# Designing a minibinder against an ankyrin repeat protein

Our target is a eukaryotic ankyrin repeat protein, possibly one domain of a longer chain.

Target sequence: MVKECDEWAREHGCPWDASTCHGAAGGGHLEVLQWAREHGCPRDARTCAFAAGGGHLEVLQWAREHGCPWDASTCHGAAGGGHLEVLQWAREHGCPRDARTCE

Starting minibinder: SNREEIEEIREELEELRELYEEEGVADYERLRRRAERLDGRIRARIEIVKQEEPSEEREAALEALYILLARLGDMMTIARMELRAEAAAS

Co-folded model of the target and the binder:
Amino acid sequence: MVKECDEWAREHGCPWDASTCHGAAGGGHLEVLQWAREHGCPRDARTCAFAAGGGHLEVLQWAREHGCPWDASTCHGAAGGGHLEVLQWAREHGCPRDARTCE
Amino acid sequence: SNREEIEEIREELEELRELYEEEGVADYERLRRRAERLDGRIRARIEIVKQEEPSEEREAALEALYILLARLGDMMTIARMELRAEAAAS
Repeated sequence: MVKECDEWAREHGCPWDASTCHGAAGGGHLEVLQWAREHGCPRDARTCAFAAGGGHLEVLQWAREHGCPWDASTCHGAAGGGHLEVLQWAREHGCPRDARTCE
Repeated sequence: SNREEIEEIREELEELRELYEEEGVADYERLRRRAERLDGRIRARIEIVKQEEPSEEREAALEALYILLARLGDMMTIARMELRAEAAAS
């Protein structure tokens, strides 16, 4: 049970976790994502996927340049969100196809 | 004050989370409009805090605002994915 987290949440935002990174990316908040990476944000393919789904090409580009992993969910997110520019960039830069289908 | 603004932001985010939990994306435009206003409010306060003299209080305020902004982004991304999934199923 996370009793201290509940108290901390009452006075401050909850301690950050894995959703903070992909939440920052999904919201298009590059500054927050950069801060999170400096503070040990775990690498997660959802970060790239959330950036793509939100149409935030700048965020997606930064994440890839800094080693964030990605999988087919990135292209799926861009397509599902209707973000053609993001989808085109991802395809041109080797965004994986559905790993289960290809492997 | 920063503390008072952060508490108001936290309360509004909780209200938005409750709205989303109760209604999902049934009135997505209402959810989106409120989320966009809150996003702008959070970003505005971040800029105010950045201009203050360095202190432990300043850093704590920035961290709290960053976390709140990230959580709002997480909720809205999930909501948009849900909206898209519902459209595809129809």

Every structure and outcome we discuss comes from computation, not from experiment.

## 1. I to L at position 67

We begin on the binder's third helix, where I67 rests against the target's W16, and mutate it to leucine. Versus the starting design, this variant is probably an equally good binder.

Leucine keeps W16 and also reaches the target's P15. The pose shifts, and the binder's E63 gains a hydrogen bond to W16. Either of these similarly sized hydrophobic residues seems to serve. The starting design remains our incumbent, the best so far.

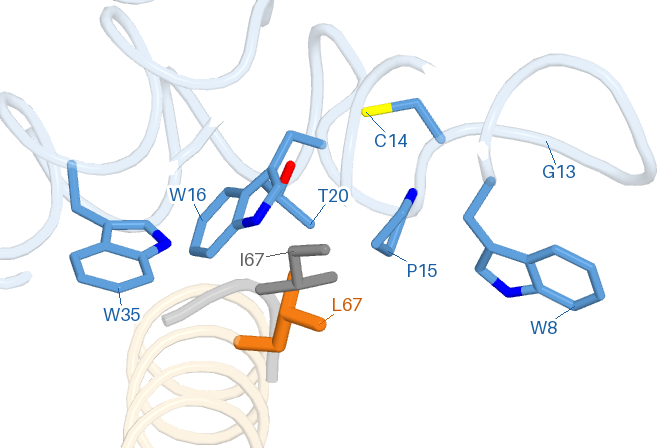
I to L at position 67 near the target's P15, W16 and W35, with the old side chain gray, the new one orange and target residues blue. Here and below, any dashes link polar atoms that lie close in one sampled model; a bond that most other predictions lack is treated as absent in the text.

## 2. A to L at position 70

Further along that helix, A70 sits against the target's T20 and A24. When leucine is introduced here, predicted binding declines sharply.

The variant has no reliable pose, so we cannot read its contacts. Alanine's methyl group probably fills the available space, and a longer side chain would push the two proteins apart. We keep alanine.

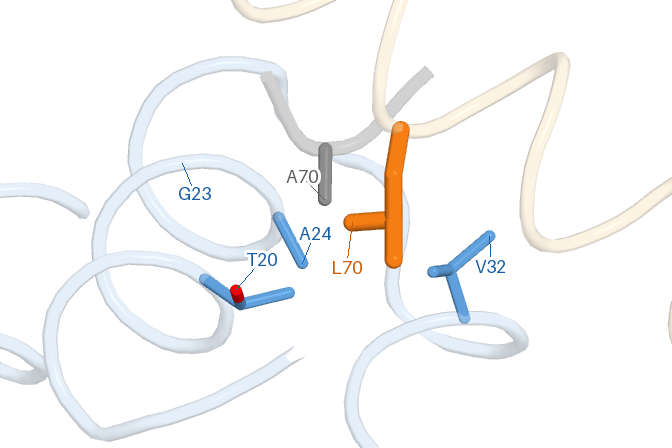
A to L at position 70, with the target's T20, G23, A24 and V32.

## 3. K to E at position 50

On the binder's second helix, K50 forms a salt bridge with the target's E31. We reverse its charge with glutamate, and get a far weaker predicted hit than the incumbent.

No convincing complex emerges. The likely reason is electrostatic: an attraction becomes a repulsion, in a spot where the binder's E47 already lies close to E31. Lysine stays.

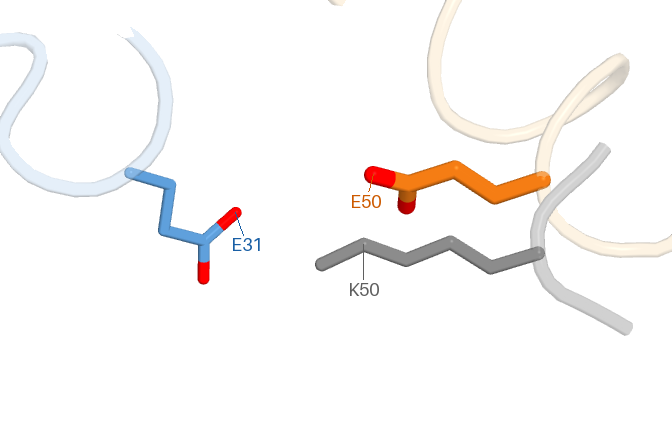
K to E at position 50, with the target's E31.

## 4. E to Q at position 63

Back on the third helix, E63 lies against the target's W35. Glutamine offers nearly the same shape without the charge. Versus the incumbent, this variant is probably the stronger binder.

Q63 still touches W35, while the pose shifts and the binder's D74 picks up contact with the target's S19. A neutral side chain may be easier to shield from water against an aromatic ring, though the contacts alone don't settle the cause. We carry Q63 forward in a new incumbent.

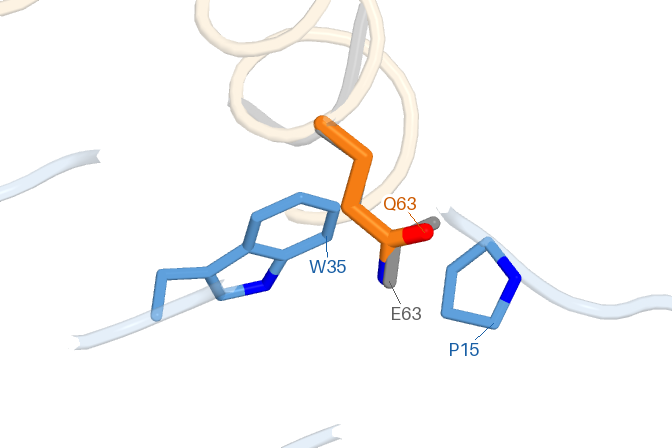
E to Q at position 63, with the target's P15 and W35.

## 5. T to W at position 77

The binder's T77, also on the third helix, leans on the target's F50. When tryptophan is introduced in its place, modelled binding declines steeply.

The variant finds no dependable pose. The target around F50 is rich in glycine, which lets a helix approach closely, and there is probably no room between them for an indole ring. We drop this mutation.

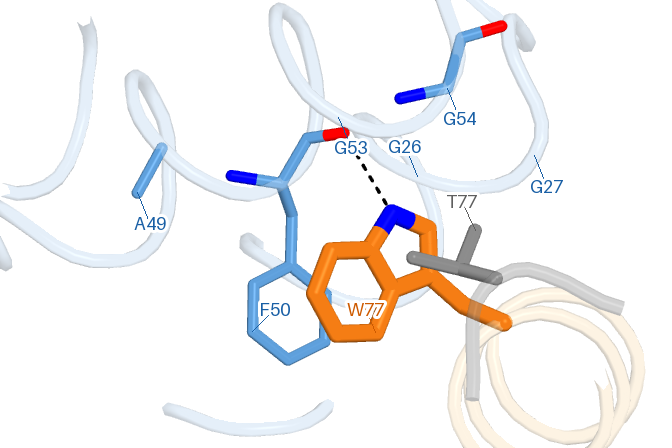
T to W at position 77, with the target's G26, G27, F50, G53 and G54.

## 6. G to S at position 73

One turn earlier, the binder's G73 only grazes the target's G23, G26 and G27. With serine here, we have a weaker predicted hit than the incumbent.

Serine makes a hydrogen bond to the target's H29, and the binder's I67 reaches the target's W8. But the binder's R80 loses its hydrogen bond to the target's G26 backbone, and R84 comes off the target's G81. Even a small side chain may wedge these surfaces apart, so a residue with few contacts can still matter. Glycine stays.

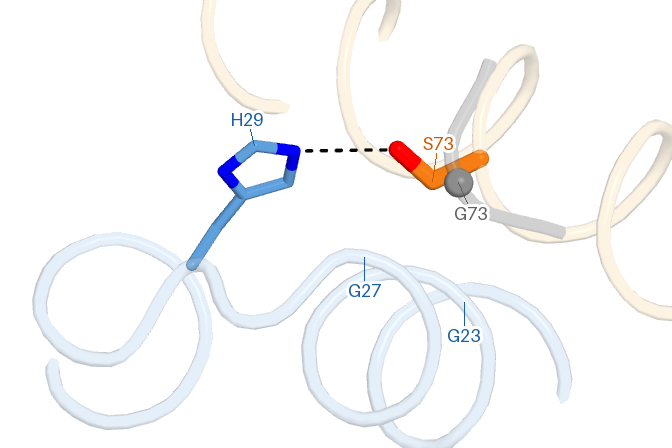
G to S at position 73, with the target's G23, G27 and H29.

## 7. K to E at position 50

We return to the binder's K50, salt-bridged to the target's E31, and substitute glutamate, now with Q63 present. Versus the incumbent, this variant is probably a much weaker binder.

As in step 3, there is no trustworthy pose. The gain at position 63 apparently cannot make up for setting like charges face to face, and we retain K50.

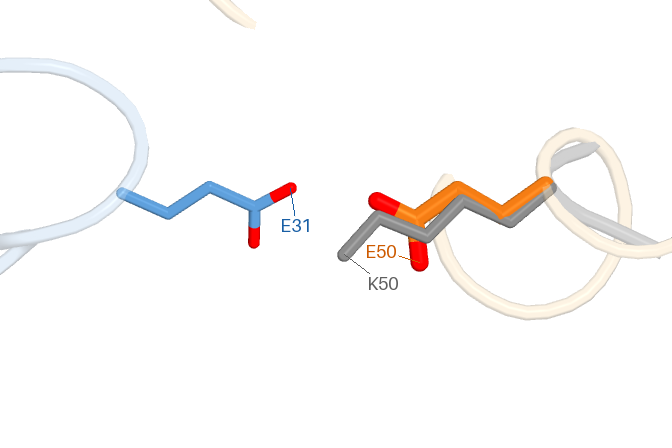
K to E at position 50 near the target's E31, with the variant laid onto the earlier design's pose.

## 8. D to L at position 39

D39, on the binder's second helix, hydrogen-bonds to the target's H29. When leucine is introduced into the incumbent here, predicted binding declines.

Leucine scarcely reaches H29. Elsewhere, the binder's I78 gains contact with the target's F50, and the binder's E47 no longer sits near the like charge of E31. Both sound helpful, yet the loss of a polar partner for the histidine seems to outweigh them. We keep aspartate.

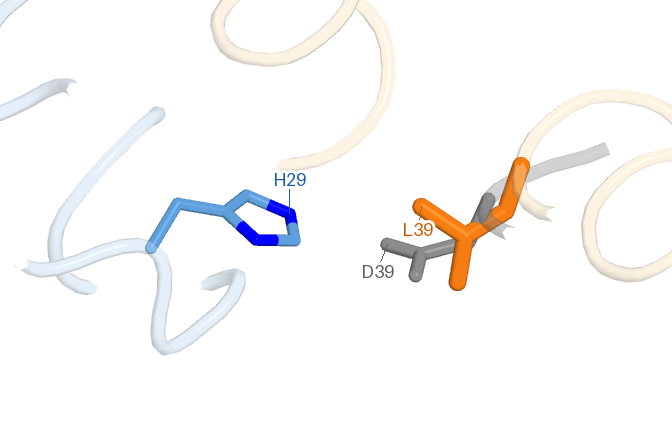
D to L at position 39, with the target's H29.

## 9. T to I at position 77

Now we replace the binder's T77, which touches the target's F50, with isoleucine, similarly branched but larger and nonpolar. The result is a far weaker predicted hit than the incumbent.

Isoleucine contacts both F50 and the target's G26. However, the binder's D74 leaves the target's S19, and R80 loses its hydrogen bond to the G26 backbone. The added bulk may prop the helix away from its seat. The incumbent stands.

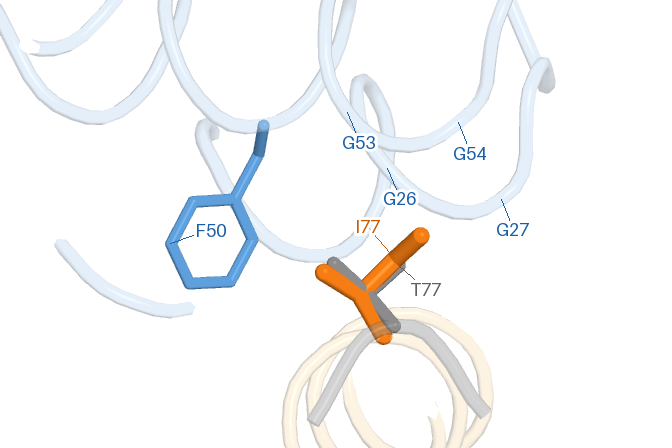
T to I at position 77, with the target's G26, G27, F50, G53 and G54.

## 10. T to S at position 77

At the same spot against the target's F50, serine keeps threonine's hydroxyl and removes its methyl group. Versus the incumbent, this variant is probably the stronger binder.

S77 maintains the F50 contact. The binder's R43 gains contact with the target's H29, while D74 and R84 let go of the target's S19 and G81, respectively. That exchange hardly explains the gain, but alongside tryptophan and isoleucine it suggests that a smaller residue seats the helix better. Our incumbent now carries Q63 and S77.

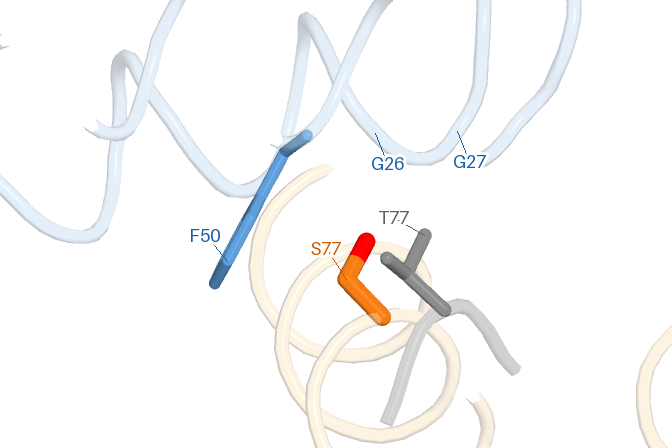
T to S at position 77, with the target's G26, G27 and F50.

## 11. Q to I at position 63

The binder's Q63 rests on the target's W35. When isoleucine is introduced there, predicted binding holds steady.

Isoleucine touches the same tryptophan. Since a polar and a hydrophobic residue do about equally well, the benefit in step 4 plausibly comes from shedding the negative charge rather than from anything special about glutamine. We stay with Q63.

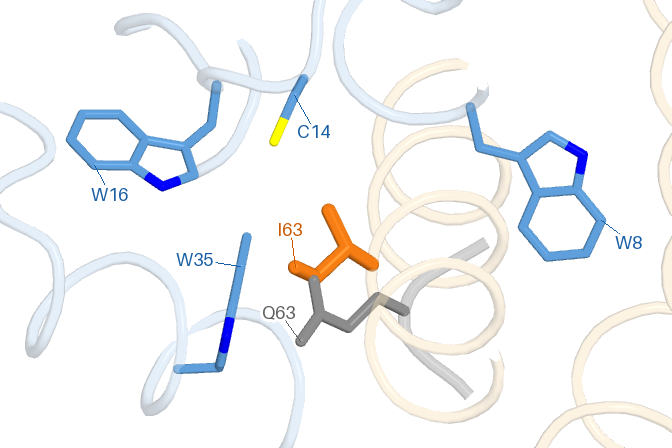
Q to I at position 63, with the target's W8, C14, W16 and W35.

## 12. D to T at position 74

Midway along the third helix, the binder's D74 hydrogen-bonds to the target's H22 and lies against G23. Threonine in its place gives a weaker predicted hit than the incumbent.

T74 hydrogen-bonds to the target's backbone at S19 and G23, but the H22 bond is gone. As at position 39, a carboxylate paired with a histidine appears valuable, and these backbone bonds don't seem to replace it. Aspartate remains.

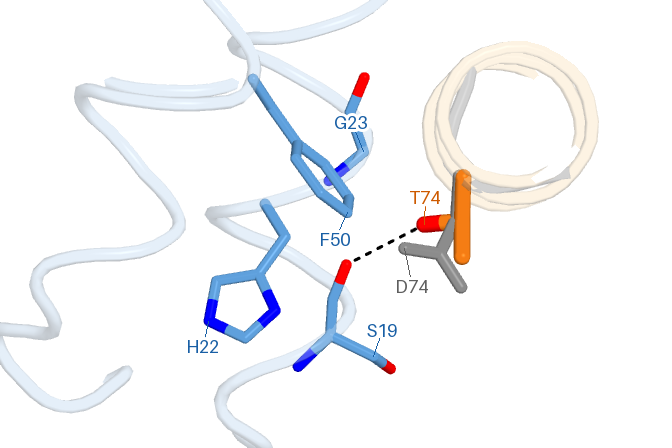
D to T at position 74, with the target's S19, H22, G23 and F50.

## 13. S to F at position 77

The binder's S77 touches the target's F50, and we mutate it to phenylalanine. Versus the incumbent, this variant is probably a far weaker binder.

The new ring contacts the target's F50 and G53, and the binder's R84 regains G81, but the binder's M81 loses its hold on F50. The ring may displace a useful neighbor. Every residue we have tried here that is larger than threonine fares badly, which points to limited space. Serine stays.

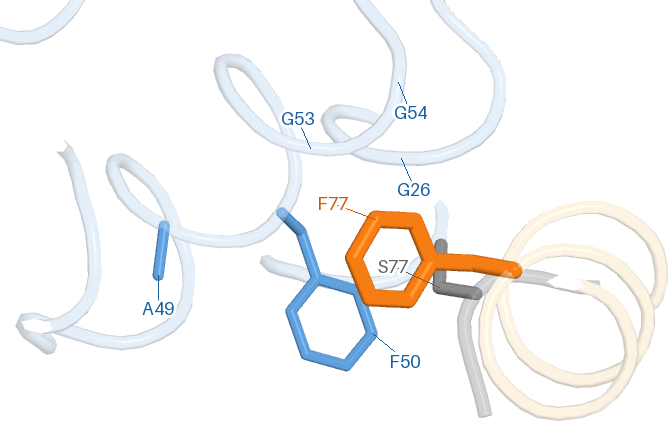
S to F at position 77, with the target's G26, F50, G53 and G54.

## 14. A to Y at position 70

We revisit the binder's A70, nestled against the target's T20 and A24. When tyrosine is introduced, computed binding declines drastically.

No credible pose is found. An aliphatic and an aromatic replacement both disrupt the modelled complex, so size is the likeliest common cause. We hold on to alanine.

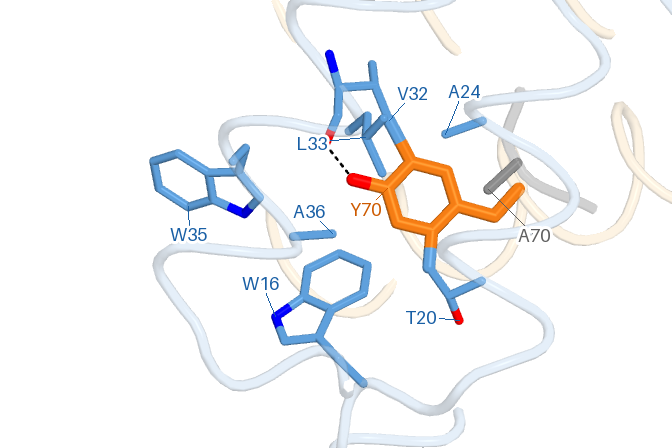
A to Y at position 70, with the target's T20, A24, V32 and W35.

## 15. L to N at position 69

Next door, the binder's L69 lies against the target's H29. Asparagine, similar in size but polar, gives a much weaker predicted hit than the incumbent.

N69 keeps that contact and adds a hydrogen bond to H29. The binder's R43 gains hydrogen bonds to H29 and the target's G27 backbone, and K50 now also presses against the target's E31. These gains don't explain the decline. Perhaps burying an amide costs more than its bonds repay, or asparagine destabilizes the helix. We keep leucine.

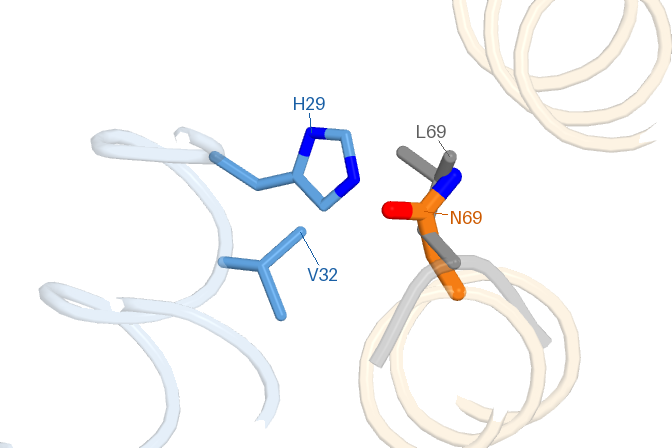
L to N at position 69, with the target's H29 and V32.

## 16. Y to G at position 66

Y66, on the binder's third helix, hydrogen-bonds to the target's E31 and fits against E31, V32 and W35. Versus the incumbent, the glycine variant is probably a far weaker binder.

It has no well-defined pose. Glycine removes both ring and hydroxyl and may loosen the helix too, so this step cannot separate those effects. Tyrosine stays.

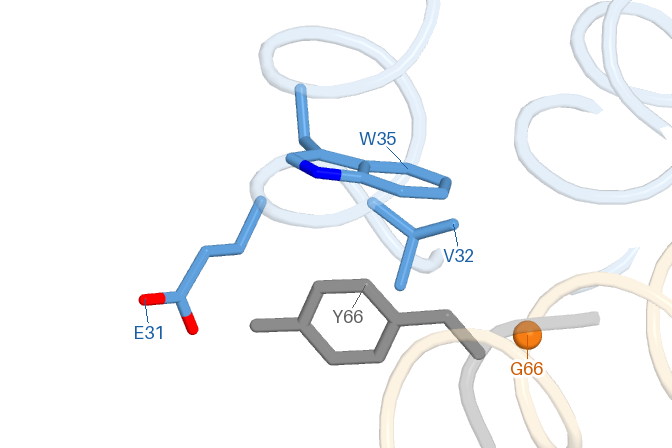
Y to G at position 66, with the target's E31, V32 and W35.

## 17. L to V at position 69

We go back to the binder's L69, against the target's H29. When valine is introduced, predicted binding holds steady.

Valine still touches H29, and the binder's R43 gains a hydrogen bond to that histidine. Set beside asparagine, this suggests that hydrophobic character matters more here than exact size. The incumbent keeps L69.

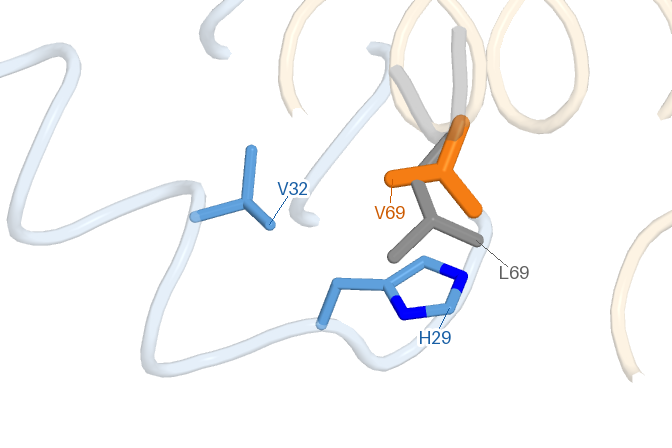
L to V at position 69, with the target's H29 and V32.

## 18. Y to I at position 66

The binder's Y66 spans the target's E31, V32 and W35, with its hydrogen bond to E31. Isoleucine here yields a far weaker predicted hit than the incumbent.

I66 retains only W35. Hydrophobicity alone seems insufficient: the site probably needs tyrosine's broad ring, its hydroxyl, or both. We leave Y66 in place.

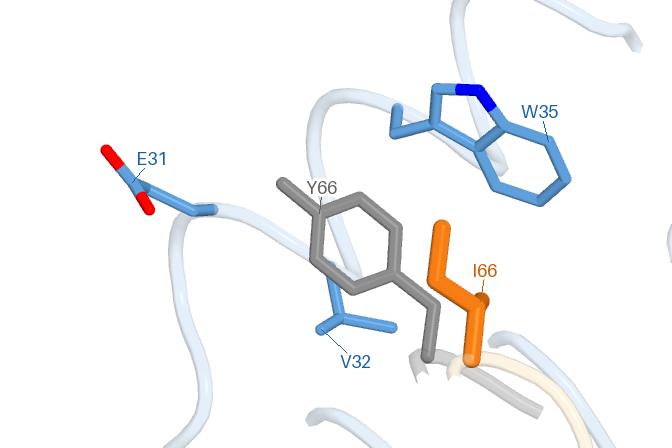
Y to I at position 66, with the target's E31, V32 and W35.

## 19. R to A at position 84

Near the end of the third helix, the binder's R84 hydrogen-bonds to the target's G53 backbone and touches G80. Versus the incumbent, the alanine variant is probably an equally good binder.

Alanine makes no consistent contact with the target. A flexible arginine at the interface's edge may gain little by trading water for a backbone partner. With no advantage from the mutation, R84 stays.

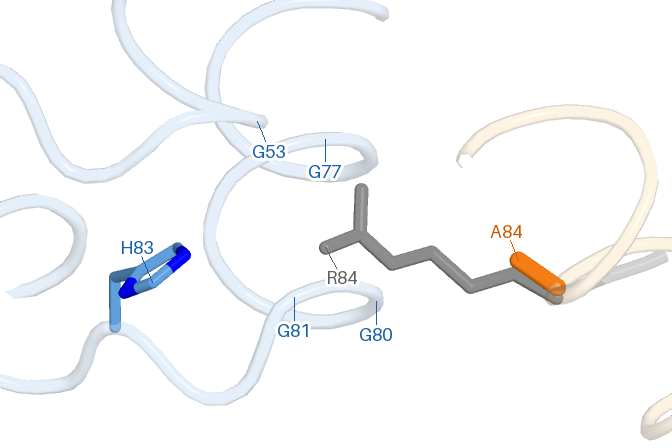
R to A at position 84, with the target's G53, G80 and G81.

## What this target wants from a binder

Our best design is the incumbent from step 10, with E to Q at position 63 and T to S at position 77. It is predicted to bind far better than the starting design, with a confidently modelled interface.

Final sequence: SNREEIEEIREELEELRELYEEEGVADYERLRRRAERLDGRIRARIEIVKQEEPSEEREAALQALYILLARLGDMMSIARMELRAEAAAS

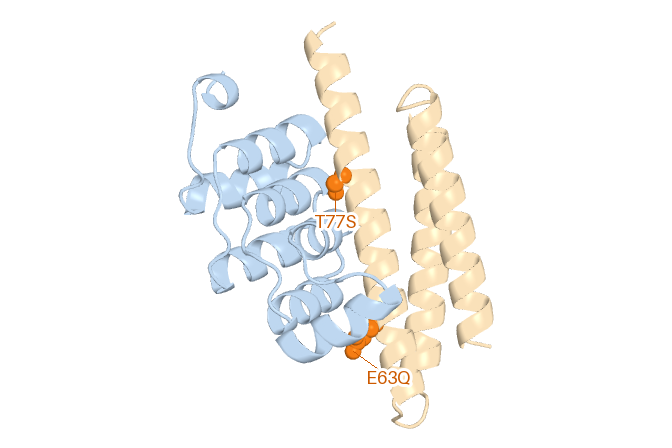
The whole final complex, with the target pale blue, the binder pale orange and the side chains that differ from the start as orange spheres.

The predictions favor a third helix that lies close to the target's glycine-rich surface, with small residues facing it: the binder's A70, G73 and S77. Added bulk at these positions is the main thing to avoid, even when it brings new contacts.

Around them, the predictions favor tyrosine at binder position 66, covering the target's E31, V32 and W35, and a hydrophobic leucine or valine at 69, rather than asparagine. Lysine at 50 suits the target's E31, whereas glutamate is strongly disfavored. Aspartates at 39 and 74 are worth keeping as partners for the target's H29 and H22.

There is more freedom at the edges. Binder position 63 prefers neutral glutamine or isoleucine to glutamate, 67 accepts isoleucine or leucine, and 84 can lose its arginine with little change in predicted binding.